Designing a minibinder against a Nocardia resolvase/invertase-type recombinase catalytic domain-containing protein

Target sequence: MTTFTPVLSASAPYPRAADPIPCAAEHPLPPDALVGRGPQAVVVGLIRPDLHSCRTQAIASAITPAEDHAIRTTAARHRWRVADIAHFPPEGDDTTTDPVDYLLHRVRKWRADAVMVPARTYLTDRWGRDCLEIVRTVCAVVTLSPTRLWPRTAEGAPLSAGAVL

Starting binder sequence: SPKEKKKFLKKMIRKLKKFIKMFSKNPKLDKKEKEHIKRGLRLLKRSAEFEGASKKDMKELEKLMRQLLKAMDN

All structures and effects on binding described here are a model's predictions, presumably reasonable, and none has been measured.

Once Lys15→Ala/Leu16→Asn/Phe50→Lys is introduced into the starting binder, our reference, the predicted interaction weakens sharply. The model cannot place this variant confidently. In the binder's first helix, Lys15 had hydrogen-bonded to the backbone of target Ser61, which alanine cannot reach, while Leu16 only grazed target Ile59. In the second helix, Phe50 had rested against target Arg77, where lysine may be repelled.

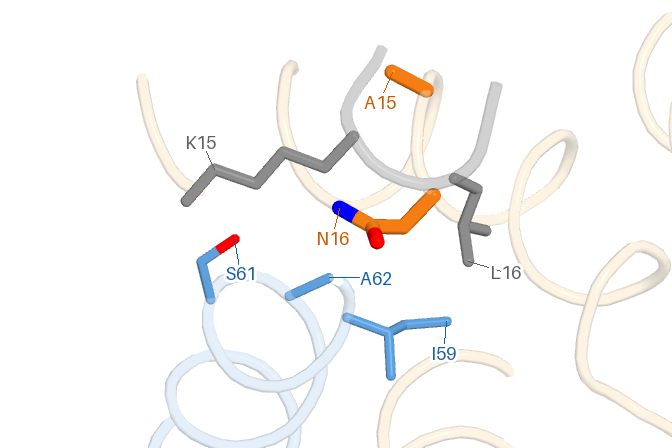
Lys15→Ala/Leu16→Asn laid onto the reference pose near target Ile59, Ser61 and Ala62, with old side chains gray, new ones orange and target residues blue. Each close-up shows one of several predicted models, with close polar atoms joined by dashes; some don't hold up in repeat predictions, and the text doesn't count them.

Lys28→Asn/Ile37→Ser/Phe50→His appears highly detrimental to predicted binding. No reliable pose emerges. Binder Lys28, in a loop, hardly met the target, but Ile37 in the second helix lay against target Thr56, Ile59 and Ile63. A small polar serine would cover that greasy patch poorly, though the loss of Phe50 may also contribute.

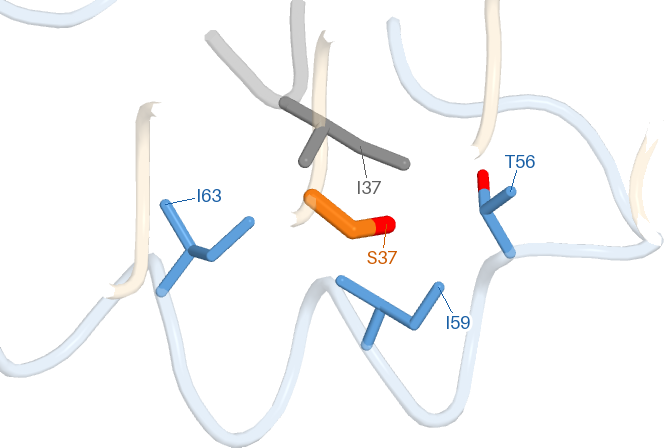
Ile37→Ser with target Thr56, Ile59 and Ile63.

The Lys15→Val/Phe19→Tyr variant, modelled in complex with the target, is seemingly a weaker binder. Valine still touches target Ala62 but cannot hydrogen-bond to Ser61. Tyrosine keeps phenylalanine's contact with target Ile59 and loses Ala58. Binder Phe8, Met12 and His36 also shed contacts, suggesting that the disturbance spreads beyond the replaced residues.

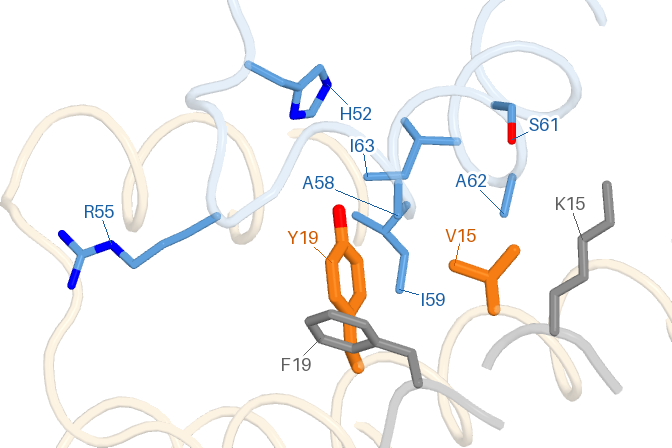
Lys15→Val/Phe19→Tyr with target Ala58, Ile59, Ser61 and Ala62.

Here is the call for Ile37→Ser/Leu43→Glu: predicted binding is far down. The binder's position becomes uncertain. Leu43, in its second helix, had nestled among target Ala70, Pro118, Leu144 and Ser145. Burying a carboxylate in that mostly nonpolar site is probably costly, on top of losing the hydrophobic Ile37.

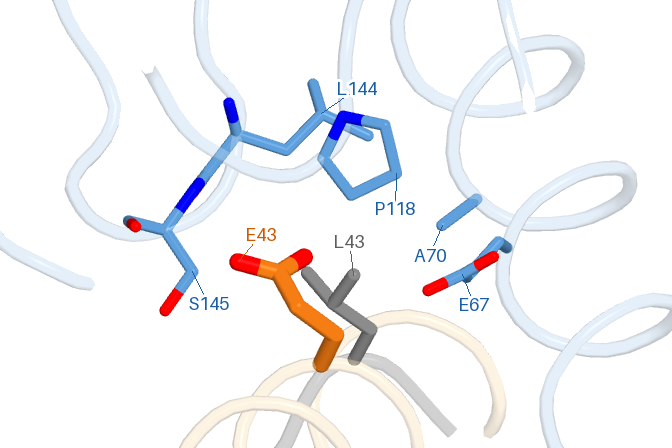
Leu43→Glu laid onto the reference pose near target Ala70, Pro118 and Leu144.

Predicted affinity for the Leu16→Phe/His36→Thr/Leu44→Arg/Glu51→Gln variant goes down steeply. Binder His36 had touched target Leu51 and His52 and hydrogen-bonded to Tyr122; binder Leu44 met target Ala66, and Glu51 met His69 and Thr73. Arginine may be too long and charged for the space beside Ala66, but without a credible pose the cause stays open.

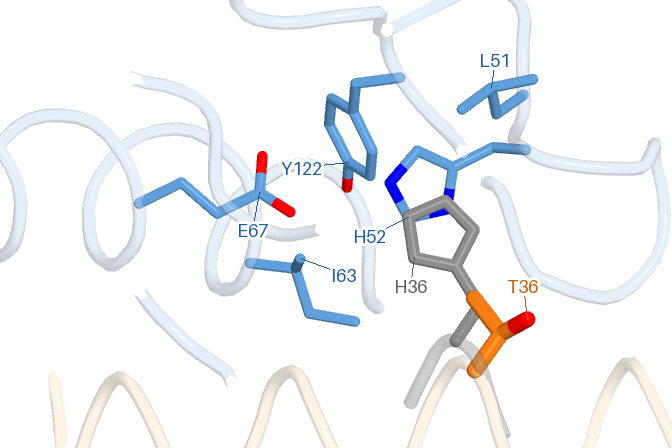
His36→Thr laid onto the reference pose near target Leu51, His52 and Tyr122.

Ile13→Met/Met22→Glu/Arg46→Met makes predicted binding stronger. Binder position 13 has no steady target contact either way, and position 22 gives up target Ala58. Met46 trades arginine's hydrogen bonds to target Thr147 and the Leu144 backbone for nonpolar contact with Leu144. Binder Ser47 gains contact with target Ala70 and Thr73, and Glu51 now hydrogen-bonds to Thr73, so this end of the second helix may seat better. This variant becomes the reference.

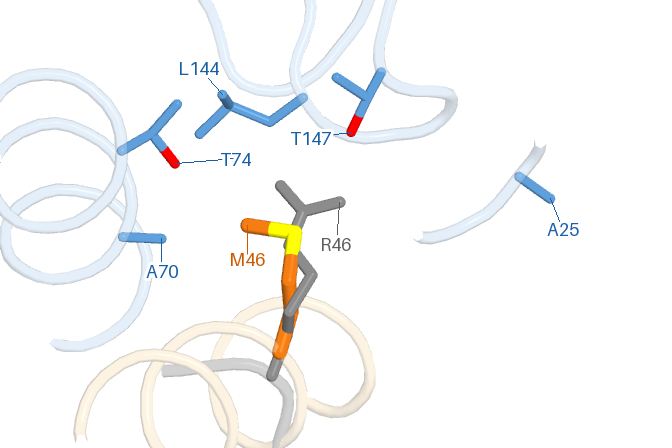
Arg46→Met with target Ala70, Thr74, Leu144 and Thr147.

Once Glu33→Met/Glu51→Arg is introduced, the modelled interaction weakens greatly. No dependable pose remains. These glutamates sit at opposite ends of the binder's second helix: Glu33 formed a salt bridge with target Arg55 and a hydrogen bond with Ser53, while Glu51 hydrogen-bonded to target His69 and Thr73. Methionine lacks the charge and arginine reverses it, plausibly freeing both ends.

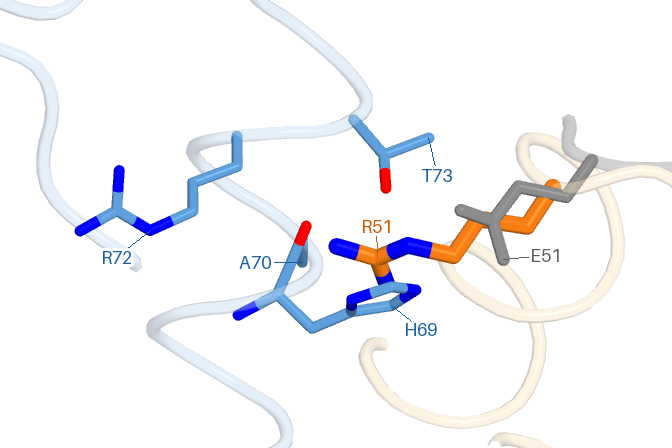
Glu51→Arg laid onto the reference pose near target His69, Arg72 and Thr73.

Glu33→Met/Glu51→Asp appears very detrimental to predicted binding. The binder adopts a different pose, with Met33 making no steady contact and Asp51 pairing with target Arg152 instead of His69 and Thr73. Keeping a negative charge at position 51, on a shorter side chain, does not preserve the original arrangement when Glu33 is also gone.

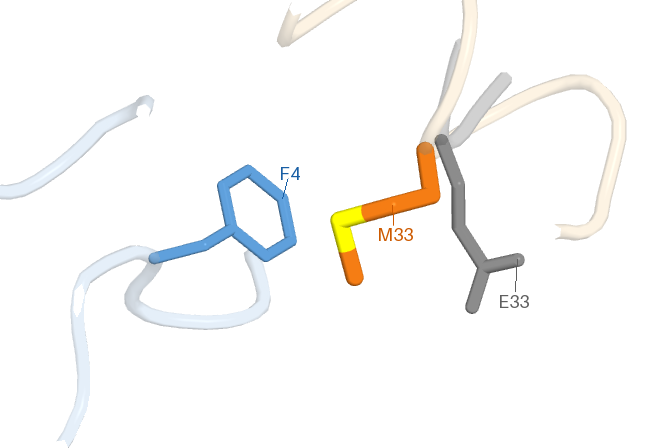
Glu33→Met near target Phe4, with the reference binder laid onto the variant's pose.

The Leu29→Trp/Asp30→Trp/Leu43→Phe variant is seemingly a much weaker binder in the model. Its placement is unresolved. In the binder's loop, Leu29 only brushed target Arg55 and Thr56, but Asp30 made a salt bridge to Arg55 that tryptophan cannot. Phenylalanine may also be too bulky for leucine's place against target Pro118 and Leu144.

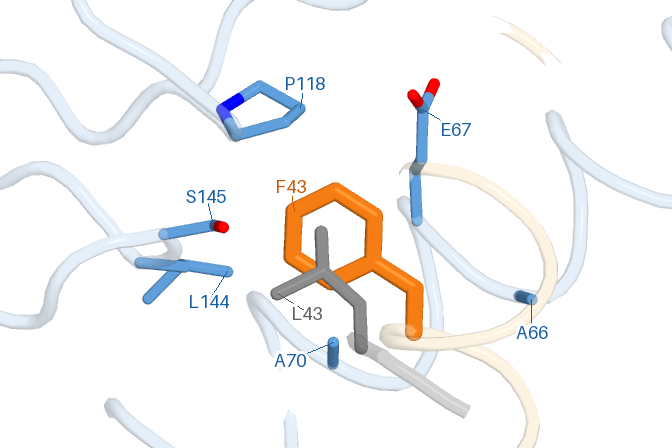
Leu43→Phe with target Ala70, Pro118 and Leu144.

Here is the call for Lys15→Tyr/Glu33→Tyr/Arg39→Phe: predicted binding is down heavily. The model finds no convincing complex. Rigid rings replace the binder's flexible, charged links to target Ser61 and Arg55, along with Arg39, which lay along target Pro118, Ala119 and Ser145. The added aromatic surface apparently cannot substitute for them.

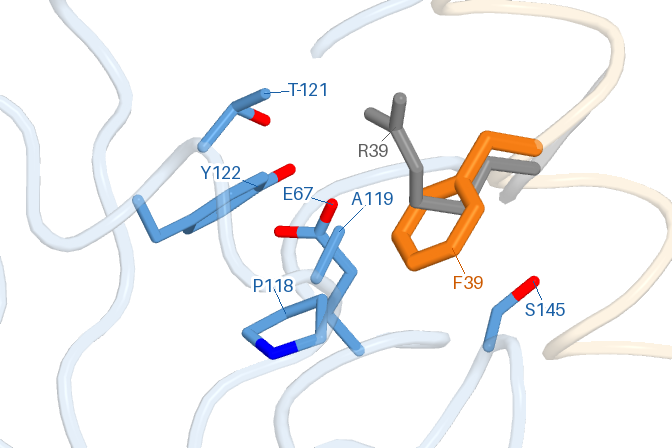
Arg39→Phe laid onto the reference pose near target Pro118, Ala119 and Ser145.

Predicted affinity for the Phe8→Tyr/Leu43→Lys/Leu68→Phe variant goes down sharply. There is no trustworthy pose to inspect. Binder Phe8 had leaned on target Pro65 and His69, and Leu68, in the third helix, scarcely reached Ile59. Lysine at position 43 is my main suspect, since it brings a charge to the nonpolar target Pro118 and Leu144.

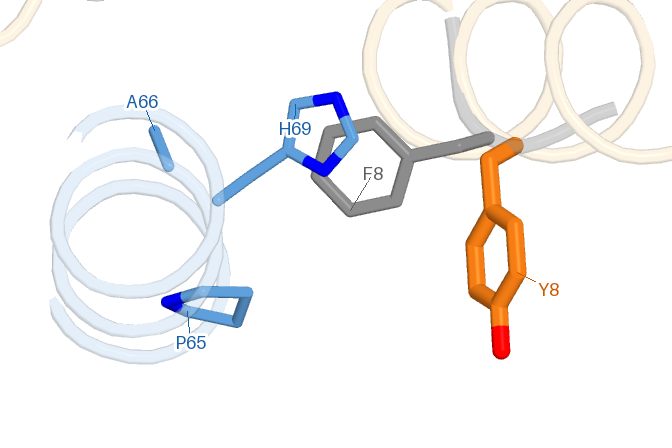
Phe8→Tyr laid onto the reference pose near target Pro65, Ala66 and His69.

Asn26→Asp/His36→Asp/Gly40→Ala/Phe50→Ile makes modelled binding stronger. Binder position 26 still has no steady contact. Asp36 gives up target Leu51 and Tyr122 but hydrogen-bonds to His52. Ala40 rests on target Ile63, which glycine only grazed, and alanine generally stabilizes helices. Ile50 keeps phenylalanine's contacts with target Thr73 and Arg77. Elsewhere, binder Lys32 gains a hydrogen bond to the backbone of target Leu51, and Leu43 reaches Ala70, although Leu44 and Ser47 lose contacts. The credit cannot be divided, and all four replacements enter the reference.

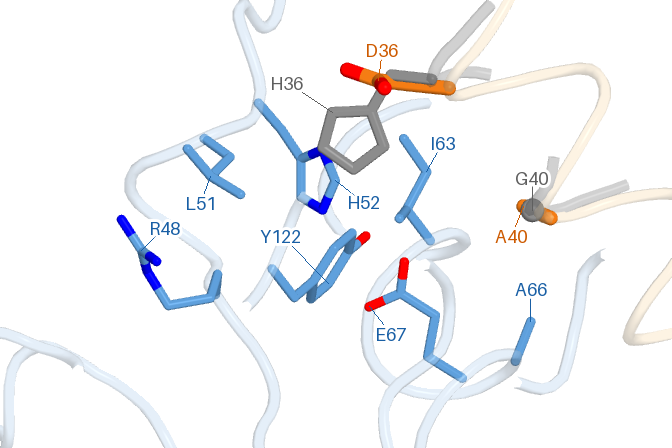
His36→Asp/Gly40→Ala with target Leu51, His52, Ile63 and Tyr122.

Once Phe19→Trp/Glu22→His/Lys28→Glu/Arg42→His is introduced, the predicted interaction persists essentially unaltered. Trp19 adds contact with target Ala62 and a hydrogen bond to the Ala58 backbone. The backbone of binder Glu28 bonds to target Arg55, His42 meets Ser145, and His22 stays marginal. These extra contacts do not explain the flat result, and the reference stands.

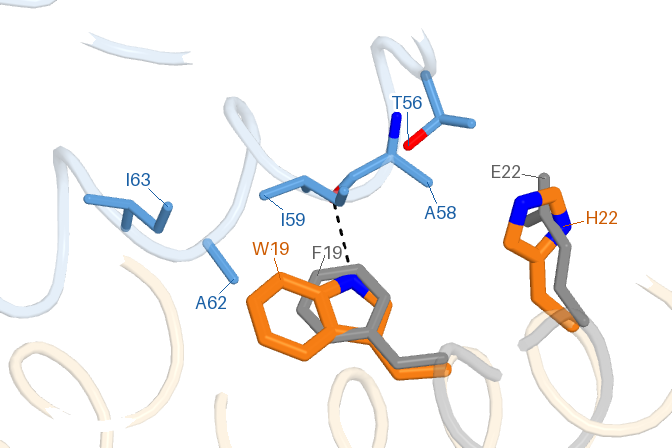
Phe19→Trp/Glu22→His with target Thr56, Ala58, Ile59 and Ala62.

Glu22→Lys/Asp26→Asn/Arg42→Lys appears inconsequential for predicted binding. Binder Glu22 only skimmed target Thr56 and Ala58, Arg42 only skimmed Ser145, and none of the new side chains holds a steady contact. These peripheral positions seem tolerant, even of a charge reversal at 22. The reference is kept.

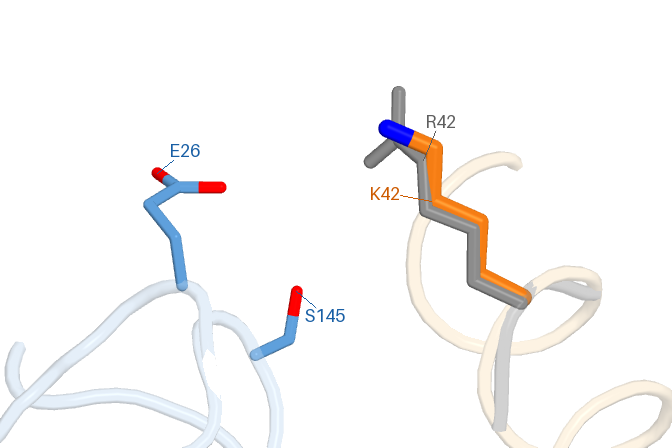
Arg42→Lys with target Glu26 and Ser145.

The Leu43→Thr/Glu51→Leu variant, modelled with the target, is seemingly a far weaker binder. The shorter Thr43 retains target Glu67 but loses Ala70, Pro118 and Leu144. Binder Leu51 touches target His69 yet cannot make glutamate's hydrogen bonds. The pose shifts, gaining contacts around target Arg55 and Thr56 while breaking the hydrogen bonds from binder Lys15 and Lys32.

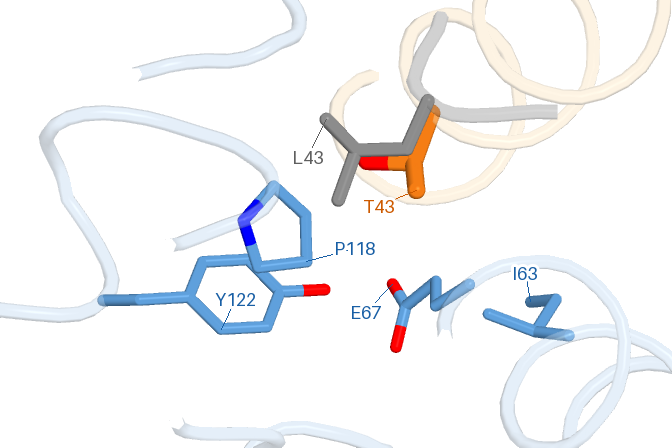
Leu43→Thr near target Glu67, Pro118 and Tyr122, with the reference binder laid onto the variant's pose.

Here is the call for Met46→Thr/Glu51→Gln: predicted binding is far down. Thr46 loses methionine's light contacts with target Ala70, Thr74 and Thr147. Gln51 still hydrogen-bonds to target His69 and Thr73, though it lies less closely against His69, and binder Lys15 releases Ser61. Such modest changes hardly explain so large a drop; glutamate's charge or methionine's reach may matter.

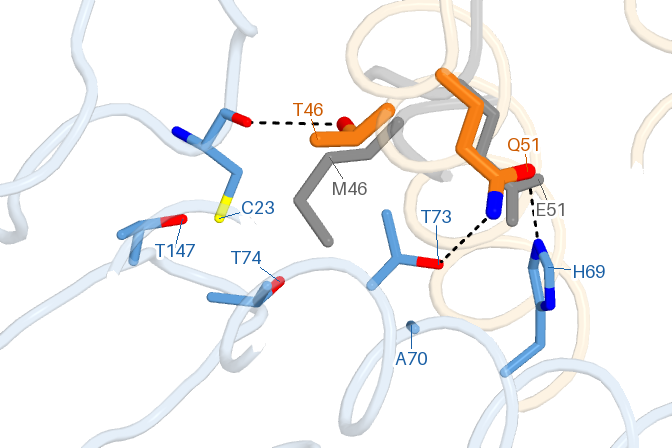
Met46→Thr/Glu51→Gln with target His69, Thr73, Thr74 and Thr147.

Predicted affinity for the Phe19→Leu/Leu69→Ile variant goes up. Leu19 covers target Ala58 and Ile59 as phenylalanine did, and binder position 69, in the third helix, has no steady target contact before or after. Binder Phe23 gains target Ile59 and Ser47 regains Ala70, while Lys15 leaves Ala62. Leucine may fit more comfortably, but the Trp19 variant showed the same gains without benefit, so contacts alone do not settle it. Both replacements join the reference.

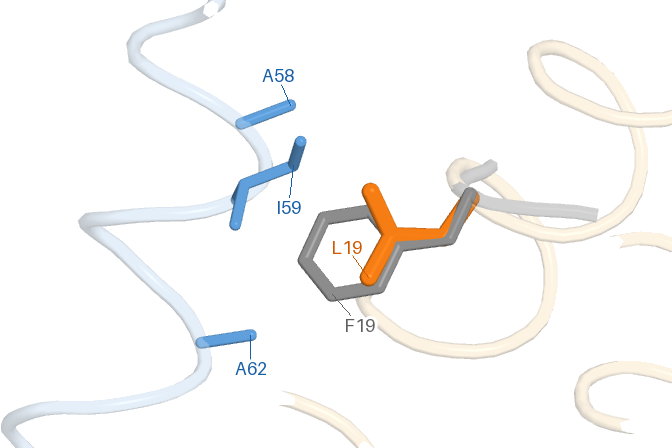
Phe19→Leu with target Ala58, Ile59 and Ala62.

Phe8→Thr/Lys15→Ile/Met46→Leu makes predicted binding much weaker. Thr8 keeps target His69 but loses Pro65. Ile15 touches target Ala62 and forfeits the Ser61 hydrogen bond, while the branched Leu46 only brushes Leu144, which methionine lay against. Binder Met12 and Ser47 lose contacts too, suggesting that both helices loosen.

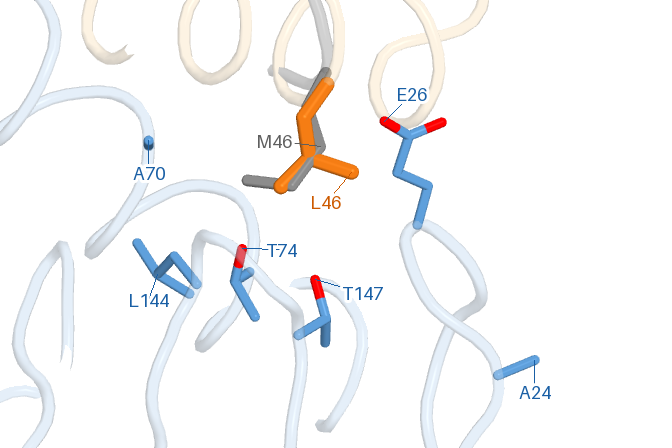
Met46→Leu with target Thr74, Leu144 and Thr147.

The best design overall is the reference containing Phe19→Leu/Leu69→Ile, which also carries Ile13→Met/Met22→Glu/Arg46→Met and Asn26→Asp/His36→Asp/Gly40→Ala/Phe50→Ile. It is predicted to bind far better than the starting binder, with a confidently modelled interface.

Final binder sequence: SPKEKKKFLKKMMRKLKKLIKEFSKDPKLDKKEKEDIKRALRLLKMSAEIEGASKKDMKELEKLMRQLIKAMDN

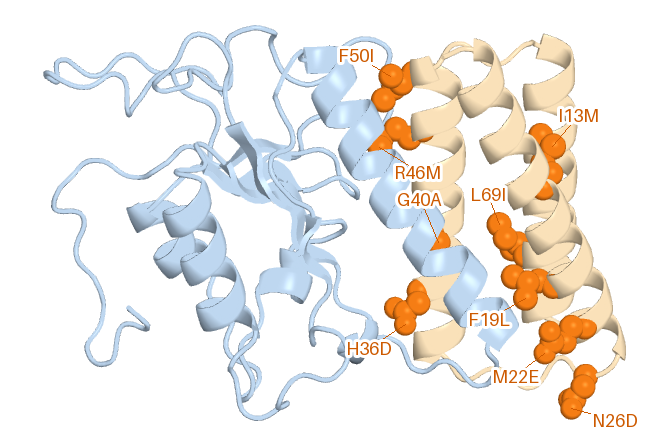
The final complex, with the target pale blue, the binder pale orange and side chains that differ from the start as orange spheres.

For this target, the predictions favor a nonpolar binder face held at its edges by polar links, though replacements came in groups and each position's role is inferred. The binder's second helix carries most of the interface: Ile37 on target Ile59, a small Ala40 on Ile63, Leu43 against Ala70, Pro118 and Leu144, a flexible Met46 on Leu144, and Ile50 on Thr73 and Arg77. Its ends prefer glutamates, Glu33 for target Arg55 and Glu51 for His69 and Thr73, with Asp36 bonding to target His52. The first helix supplies an aromatic Phe8 on target Pro65 and His69, a long Lys15 reaching the Ser61 backbone, and a hydrophobic Leu19 on Ala58 and Ile59.

The predictions argue against charged, smaller polar or aromatic residues at binder position 43, serine at 37, and branched side chains at 46. Every variant that replaced Phe8, Lys15, Glu33 or Glu51 was also predicted to bind worse. Binder positions 22, 26 and 42 look the freest to vary.